Q: What is the target, and where does the binder sit on it?

A: It is a DUF370 domain-containing protein from Bacillota, possibly just one domain of it. The binder, a nanobody, sits against a site made of helices, strands and loops. All structures and binding effects here are predictions from modelled interfaces, not measurements.

Q: Here are the sequences, numbered consecutively along each chain, without an antibody numbering scheme.

Target: MFIHLSNNESVSEKNIVGIFNLETASMQSDTREFLKQKQKELRTVSLGDDIPEAFVLCDDEYAETVYFTCISAKALAKRGQKAL

Starting nanobody: QVQLVESGGGVVQTGDSLMLSCTVSGHTSGIGGAGWFRQTPRKQREFVAAIRLSDGSAIYGNSVKGRFTVSRDNAKNMVYLRMNSLKPEDTAVYFCAVSSTENIGPNFYYLADYWGQGTQVTVSS

Predicted starting complex, target first:
Amino acid sequence: MFIHLSNNESVSEKNIVGIFNLETASMQSDTREFLKQKQKELRTVSLGDDIPEAFVLCDDEYAETVYFTCISAKALAKRGQKAL
Amino acid sequence: QVQLVESGGGVVQTGDSLMLSCTVSGHTSGIGGAGWFRQTPRKQREFVAAIRLSDGSAIYGNSVKGRFTVSRDNAKNMVYLRMNSLKPEDTAVYFCAVSSTENIGPNFYYLADYWGQGTQVTVSS
Repeated sequence: MFIHLSNNESVSEKNIVGIFNLETASMQSDTREFLKQKQKELRTVSLGDDIPEAFVLCDDEYAETVYFTCISAKALAKRGQKAL
Repeated sequence: QVQLVESGGGVVQTGDSLMLSCTVSGHTSGIGGAGWFRQTPRKQREFVAAIRLSDGSAIYGNSVKGRFTVSRDNAKNMVYLRMNSLKPEDTAVYFCAVSSTENIGPNFYYLADYWGQGTQVTVSS
């Protein structure tokens, strides 16, 4: 089952490690450093052109990818609950 | 260990230009990117612009593209925002921010290591 993170981007629900509210999660310095490291590794995707609301951490067989989305973490979690 | 001070805000008329400055002091050697954000009277946060300090590459928010220009002077540790064709919708407190990351964009808001206190810009009709 796939969850839409934007108009043109979907991820398999089974690959989602977590869905995080950026405002609260970024209060932790470990989270900010993690996100900076993922950017340095070219493992981030920005899905919008204003300040994002959430990030989604995905893990497939070989790589972690962080998606920055303007869809809130609450809305994304609700989509996962309705996806079967 | 890094301090940011914004200056250049004020009250101007629709159509006017204004230049904001951000003075970056302290241990600046690890800073790779700088950005401008604003908070409107309705308390909405918006991305304005960001600049990679190494090469001067810039990215702009859609509402300001073509009207605003971000620039830097690395020798003086200054970041600038030139605002042209100002509109009442540009009324906000403008903040500068810096980060060790060179990856600039709207998510820079959450990756900033240091913030200024803000400067008010008010655009009258």

What touches what at the outset?

A: The nanobody's CDR3 loop reaches the target's helical residues L22, E23, S26, L35, K36 and Q39, along with strand residue F68. CDR3 and the framework also meet a target loop running from D49 to P52.

Q: Each round mutates the running best, initially this nanobody. What does S100D/L111Y do?

A: Predicted binding is essentially unchanged. In CDR3, D100 turns a hydrogen bond with target K36 into a salt bridge. Y111 keeps leucine's contacts with target L35 and K36, reaches F68 and hydrogen-bonds to Q39. The added contacts bring no net gain, and the starting design stays.

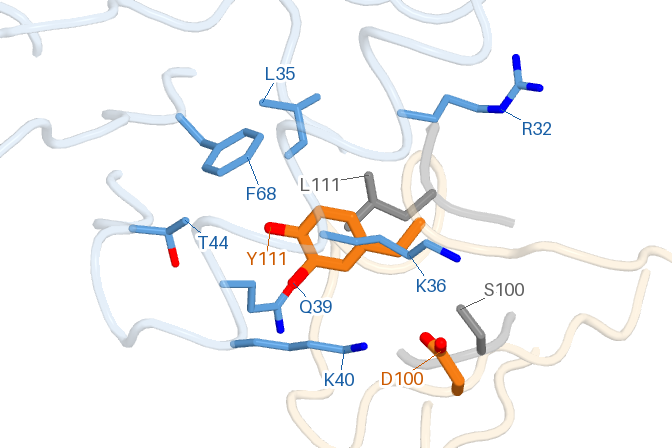
S100D/L111Y near target L35, K36, Q39 and F68, with old side chains gray, new ones orange and target residues blue. Only one of the repeated predictions is pictured each time, with dashes for its possible hydrogen bonds; the description keeps to bonds found in a majority of the models.

Q: What about S99E/S100E?

A: Predicted affinity again holds about level. E99, replacing a CDR3 serine that only grazes target K36, hydrogen-bonds to Q39. E100 trades the hydrogen bond to K36 for a salt bridge with target K40. The acids find partners, but neither mutation is kept.

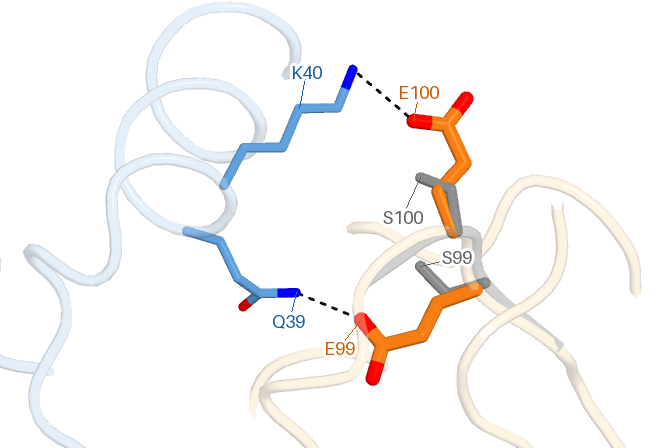
S99E/S100E beside target Q39 and K40, with the old binder laid onto the new pose.

Q: And Y109H?

A: Predicted binding is reduced, so the tyrosine stays. Either ring at this CDR3 position rests against target I51, but the smaller, more polar histidine probably suits that hydrophobic side chain less. Framework F47 also loses its backbone hydrogen bond to target D50.

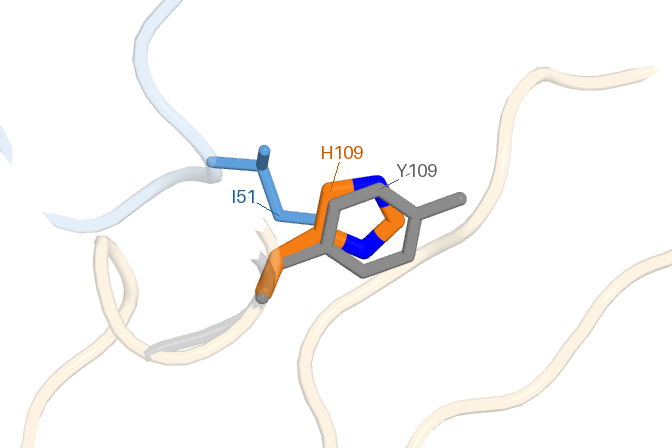
Y109H beside target I51.

Q: How does N103F/N107G fare?

A: Predicted affinity increases, making this the running best. F103 keeps the asparagine's contact with target Q39 and adds F68, a natural partner for an aromatic ring. G107 gives up the contact with F68 and only brushes target P52. Better nonpolar packing may explain the gain, though the two CDR3 mutations cannot be credited separately.

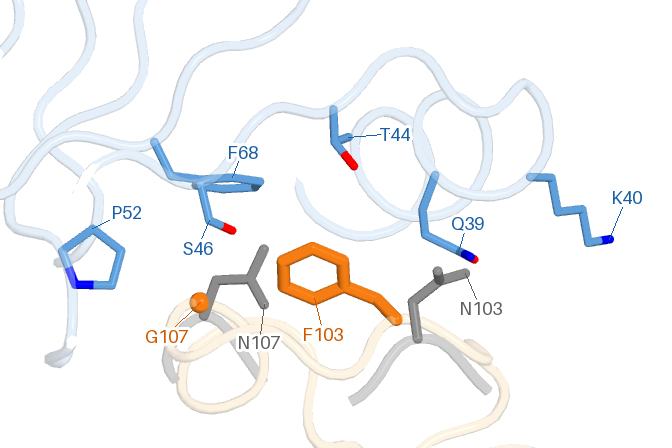
N103F/N107G among target Q39, S46, P52 and F68.

Q: What happens with S99D?

A: It reduces predicted binding and is dropped. D99 forms a salt bridge with target K36, which the serine hardly reached, but the binder's S100 loses its hydrogen bond to that lysine. The new pairing may displace a useful one and cost more than it returns.

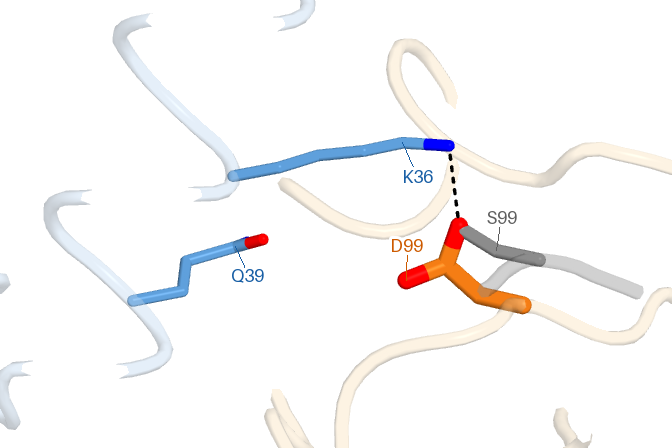
S99D near target K36 and Q39.

Q: And S57G/S99D/G107W?

A: Predicted binding stays about the same, and so does the running best. Position 57, in CDR2, has no steady target contact as either residue. D99 again takes target K36 from the binder's S100. Where glycine offered almost nothing, W107 spreads across target Q39, S46, P52 and F68, perhaps offsetting the cost of D99.

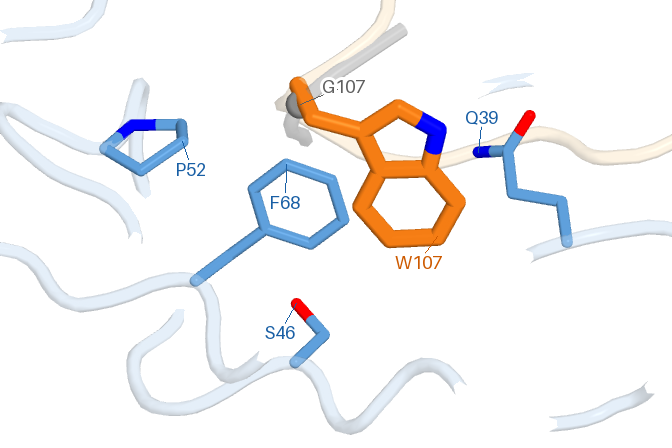
G107W with target Q39, S46, P52 and F68.

Q: What does L111Y do alone?

A: Predicted affinity decreases sharply, and leucine is retained. Y111 still lies against target L35 and K36 and adds Q39, so the contacts do not explain the drop. The larger ring may fit poorly against this helix. The mutation was tolerated alongside S100D in the starting design, so its surroundings seem to matter.

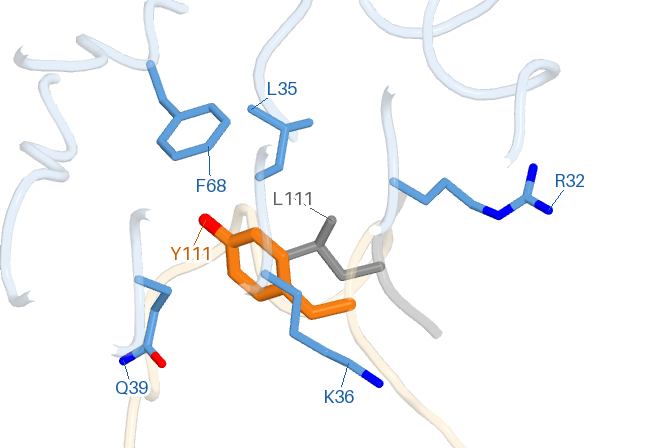
L111Y near target L35, K36 and Q39.

Q: How about P106V?

A: Predicted binding is greatly reduced, so proline stays. In CDR3, P106 sits against target D49 and D50, whereas valine shifts to S46, P52 and F68. The framework loses its hydrogen bonds from F47 to target D50 and from N62 to D49, although F47 gains a backbone bond with D49. Proline's rigidity may hold CDR3 in a shape that seats this target loop.

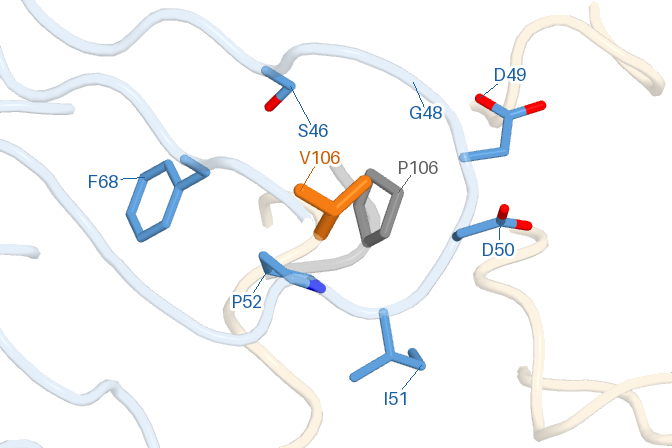
P106V near target S46, D49, D50, P52 and F68.

Q: What comes of S99D/G107W?

A: Predicted affinity is about unchanged, and the pair is not adopted. D99 bridges to target K36 at the expense of the binder's S100, while W107 covers target Q39, P52 and F68. Since S99D alone is unfavorable, the tryptophan appears to compensate. The similar result with S57G included suggests that mutation matters little.

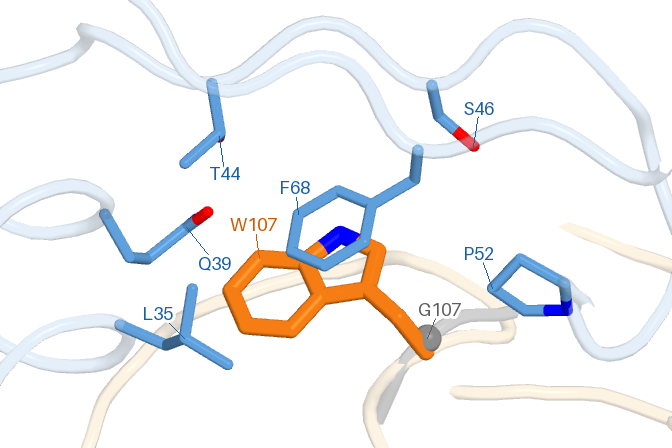
G107W against target Q39, P52 and F68.

Q: And P106D/L111V?

A: Predicted affinity decreases steeply, and both are discarded. The variant has no reliable modelled pose, so its contacts are unknown. Aspartate could be repelled by target D49 and D50, where proline sat, and valine shortens the side chain that met target L35 and K36. Either might contribute.

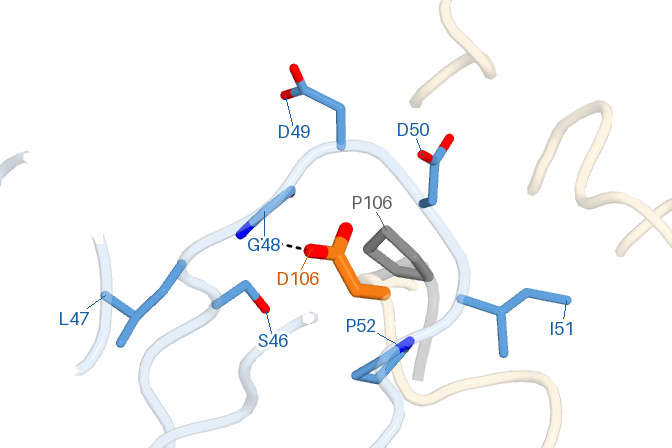
P106D near target D49, D50, I51 and P52.

Q: What is the result of P106V/Y110R?

A: Predicted binding is strongly reduced, again without a trustworthy pose, and the running best stands. The binder's Y110 had nestled among target L22, E23, S26, I51 and P52, a partly hydrophobic patch that arginine may suit poorly. But P106V is already very costly alone, so arginine's share is unclear.

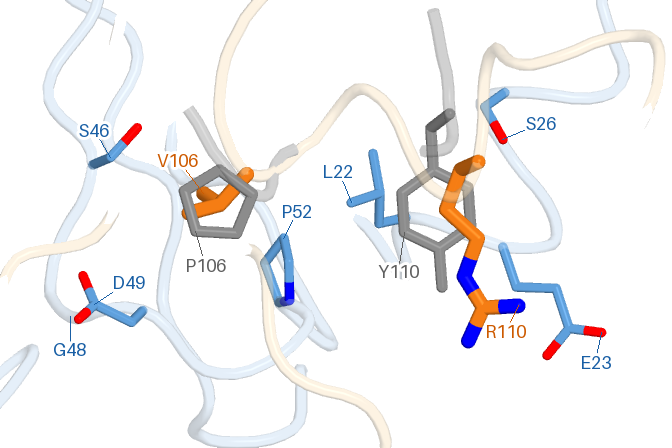
P106V/Y110R near target L22, E23, S26, D49 and P52.

Q: How does F103M/L111I turn out?

A: Predicted affinity decreases, and neither is kept. M103 touches target Q39 and F68 as phenylalanine did, and I111 touches L35 and K36 as leucine did. With the partners the same, the cause may be shape: a flat ring becomes a flexible chain, and the branch at 111 moves nearer the backbone.

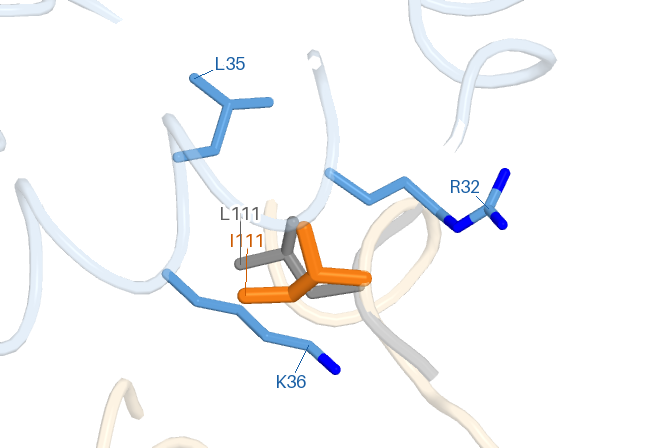
L111I beside target R32, L35 and K36.

Q: What about S100D/G107W/F108L?

A: Predicted binding is improved, and all three enter the running best. D100 replaces the hydrogen bond to target K36 with a salt bridge, and W107 covers target Q39, P52 and F68. Position 108, also in CDR3, has no steady contact before or after, while the binder's F103 now reaches target K40 and L42. Charge pairing and broader packing plausibly help, but no mutation is isolated here.

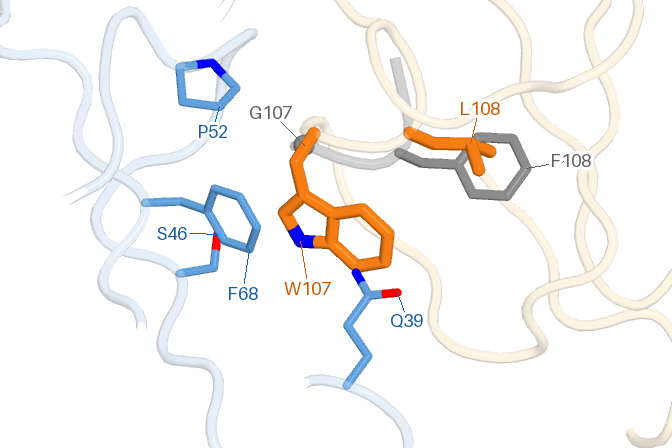
G107W/F108L with target Q39, S46, P52 and F68.

Q: And P106F/Y110K?

A: Predicted affinity decreases heavily, with no dependable pose, so both are rejected. The pair removes the proline beside target D49 and D50 and the tyrosine that lies across L22 and I51 and hydrogen-bonds to the backbone of P52. Losing rigidity, aromatic packing or both could be responsible.

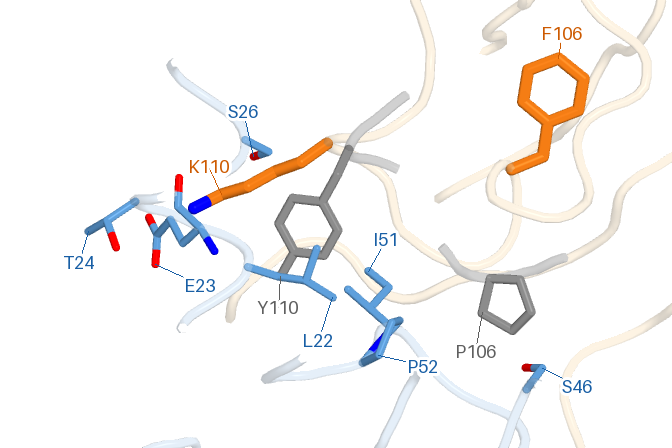
P106F/Y110K near target L22, S26, I51 and P52, with the variant laid onto the earlier design's pose.

Q: What does G33A do?

A: It improves predicted binding and joins the running best. Neither residue at this CDR1 position steadily touches the target, and the binder's Y110 even loses its packing against target P52. The contacts offer no explanation; alanine may steady the nanobody by restricting backbone motion.

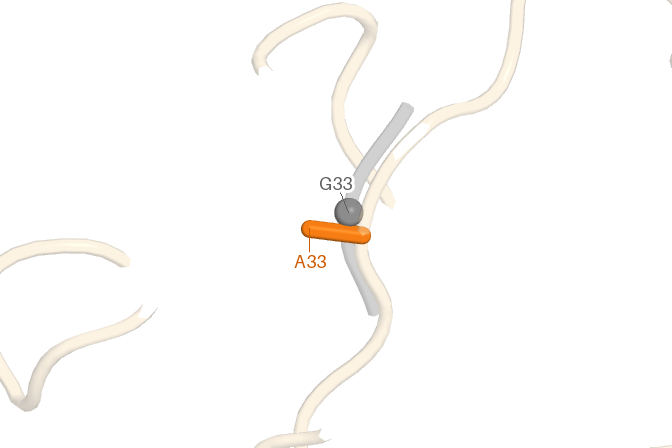
G33A, with no target residue close enough to be drawn.

Q: How does A33G/D100S/F103Y fare?

A: Predicted binding is reduced, and the running best is retained. Position 33 remains out of contact, S100 only skims target K36 where aspartate made a salt bridge, and Y103 keeps target Q39 and K40 but loses L42. Undoing the favorable G33A probably contributes, so the loss cannot be pinned on the other two.

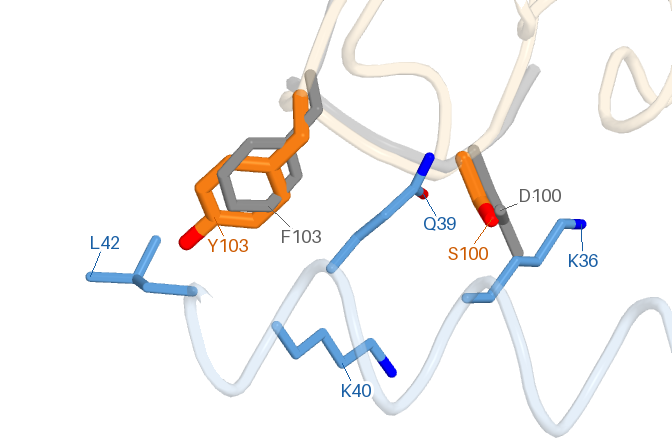
D100S/F103Y near target K36, Q39, K40 and L42.

Q: And F103R/L111M?

A: Predicted affinity decreases, so these are not carried forward. R103 hydrogen-bonds to the backbone of target Q39 and still touches L42, but loses K40, whose positive charge it shares. M111 keeps target L35 and K36, exchanging R32 for Q39 and F68. Two flexible chains may fit less snugly than the residues they replace.

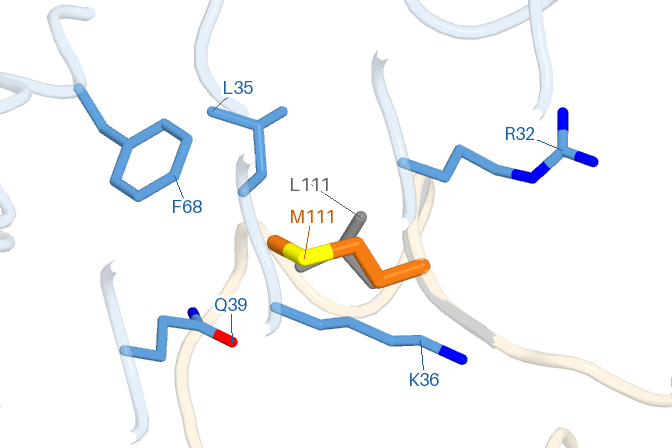
L111M among target R32, L35, K36, Q39 and F68.

Q: Which design is best overall?

A: The one carrying G33A/S100D/N103F/N107W/F108L, with position 107 reaching tryptophan by way of glycine. Its predicted binding is greatly improved over the start, and its interface is modelled with confidence.

Its sequence is: QVQLVESGGGVVQTGDSLMLSCTVSGHTSGIGAAGWFRQTPRKQREFVAAIRLSDGSAIYGNSVKGRFTVSRDNAKNMVYLRMNSLKPEDTAVYFCAVSDTEFIGPWLYYLADYWGQGTQVTVSS

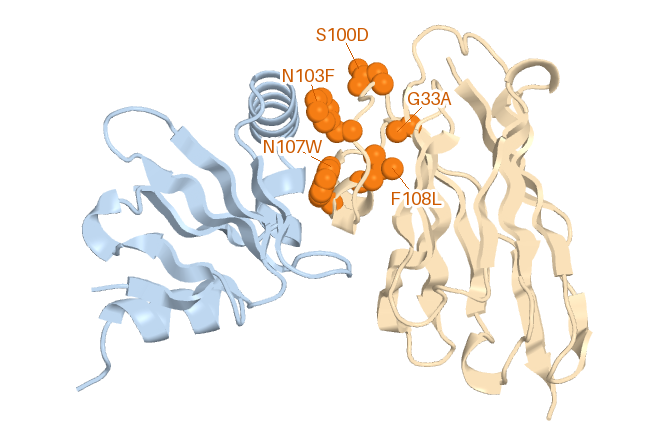
The whole final complex, with the target pale blue, the binder pale orange and side chains that differ from the start as orange spheres.

Q: What does this target want from a binder?

A: The predictions favor a CDR3 with broad nonpolar packing and well-placed acids. That means F103 against target Q39, K40 and L42, W107 over Q39, S46, P52 and F68, and L111 along R32, L35 and K36. The binder's D100 and D113 both pair with target K36. Several of these choices arrive in combinations, so their individual worth is uncertain.

Around the target's D49 to P52 loop, the predictions favor keeping the binder's rigid P106, with Y109 on target I51 and Y110 spanning L22, E23, S26 and I51. Framework F37, F47 and N62, never mutated here, also contact that loop. Away from the interface, alanine is preferred to glycine at binder position 33.

They disfavor replacing the binder's P106, histidine at 109, aspartate alone at 99 and tyrosine alone at 111. Basic residues at 103 or 110 also look unpromising, though they appear only with other mutations. An extra contact or salt bridge does not by itself raise predicted affinity.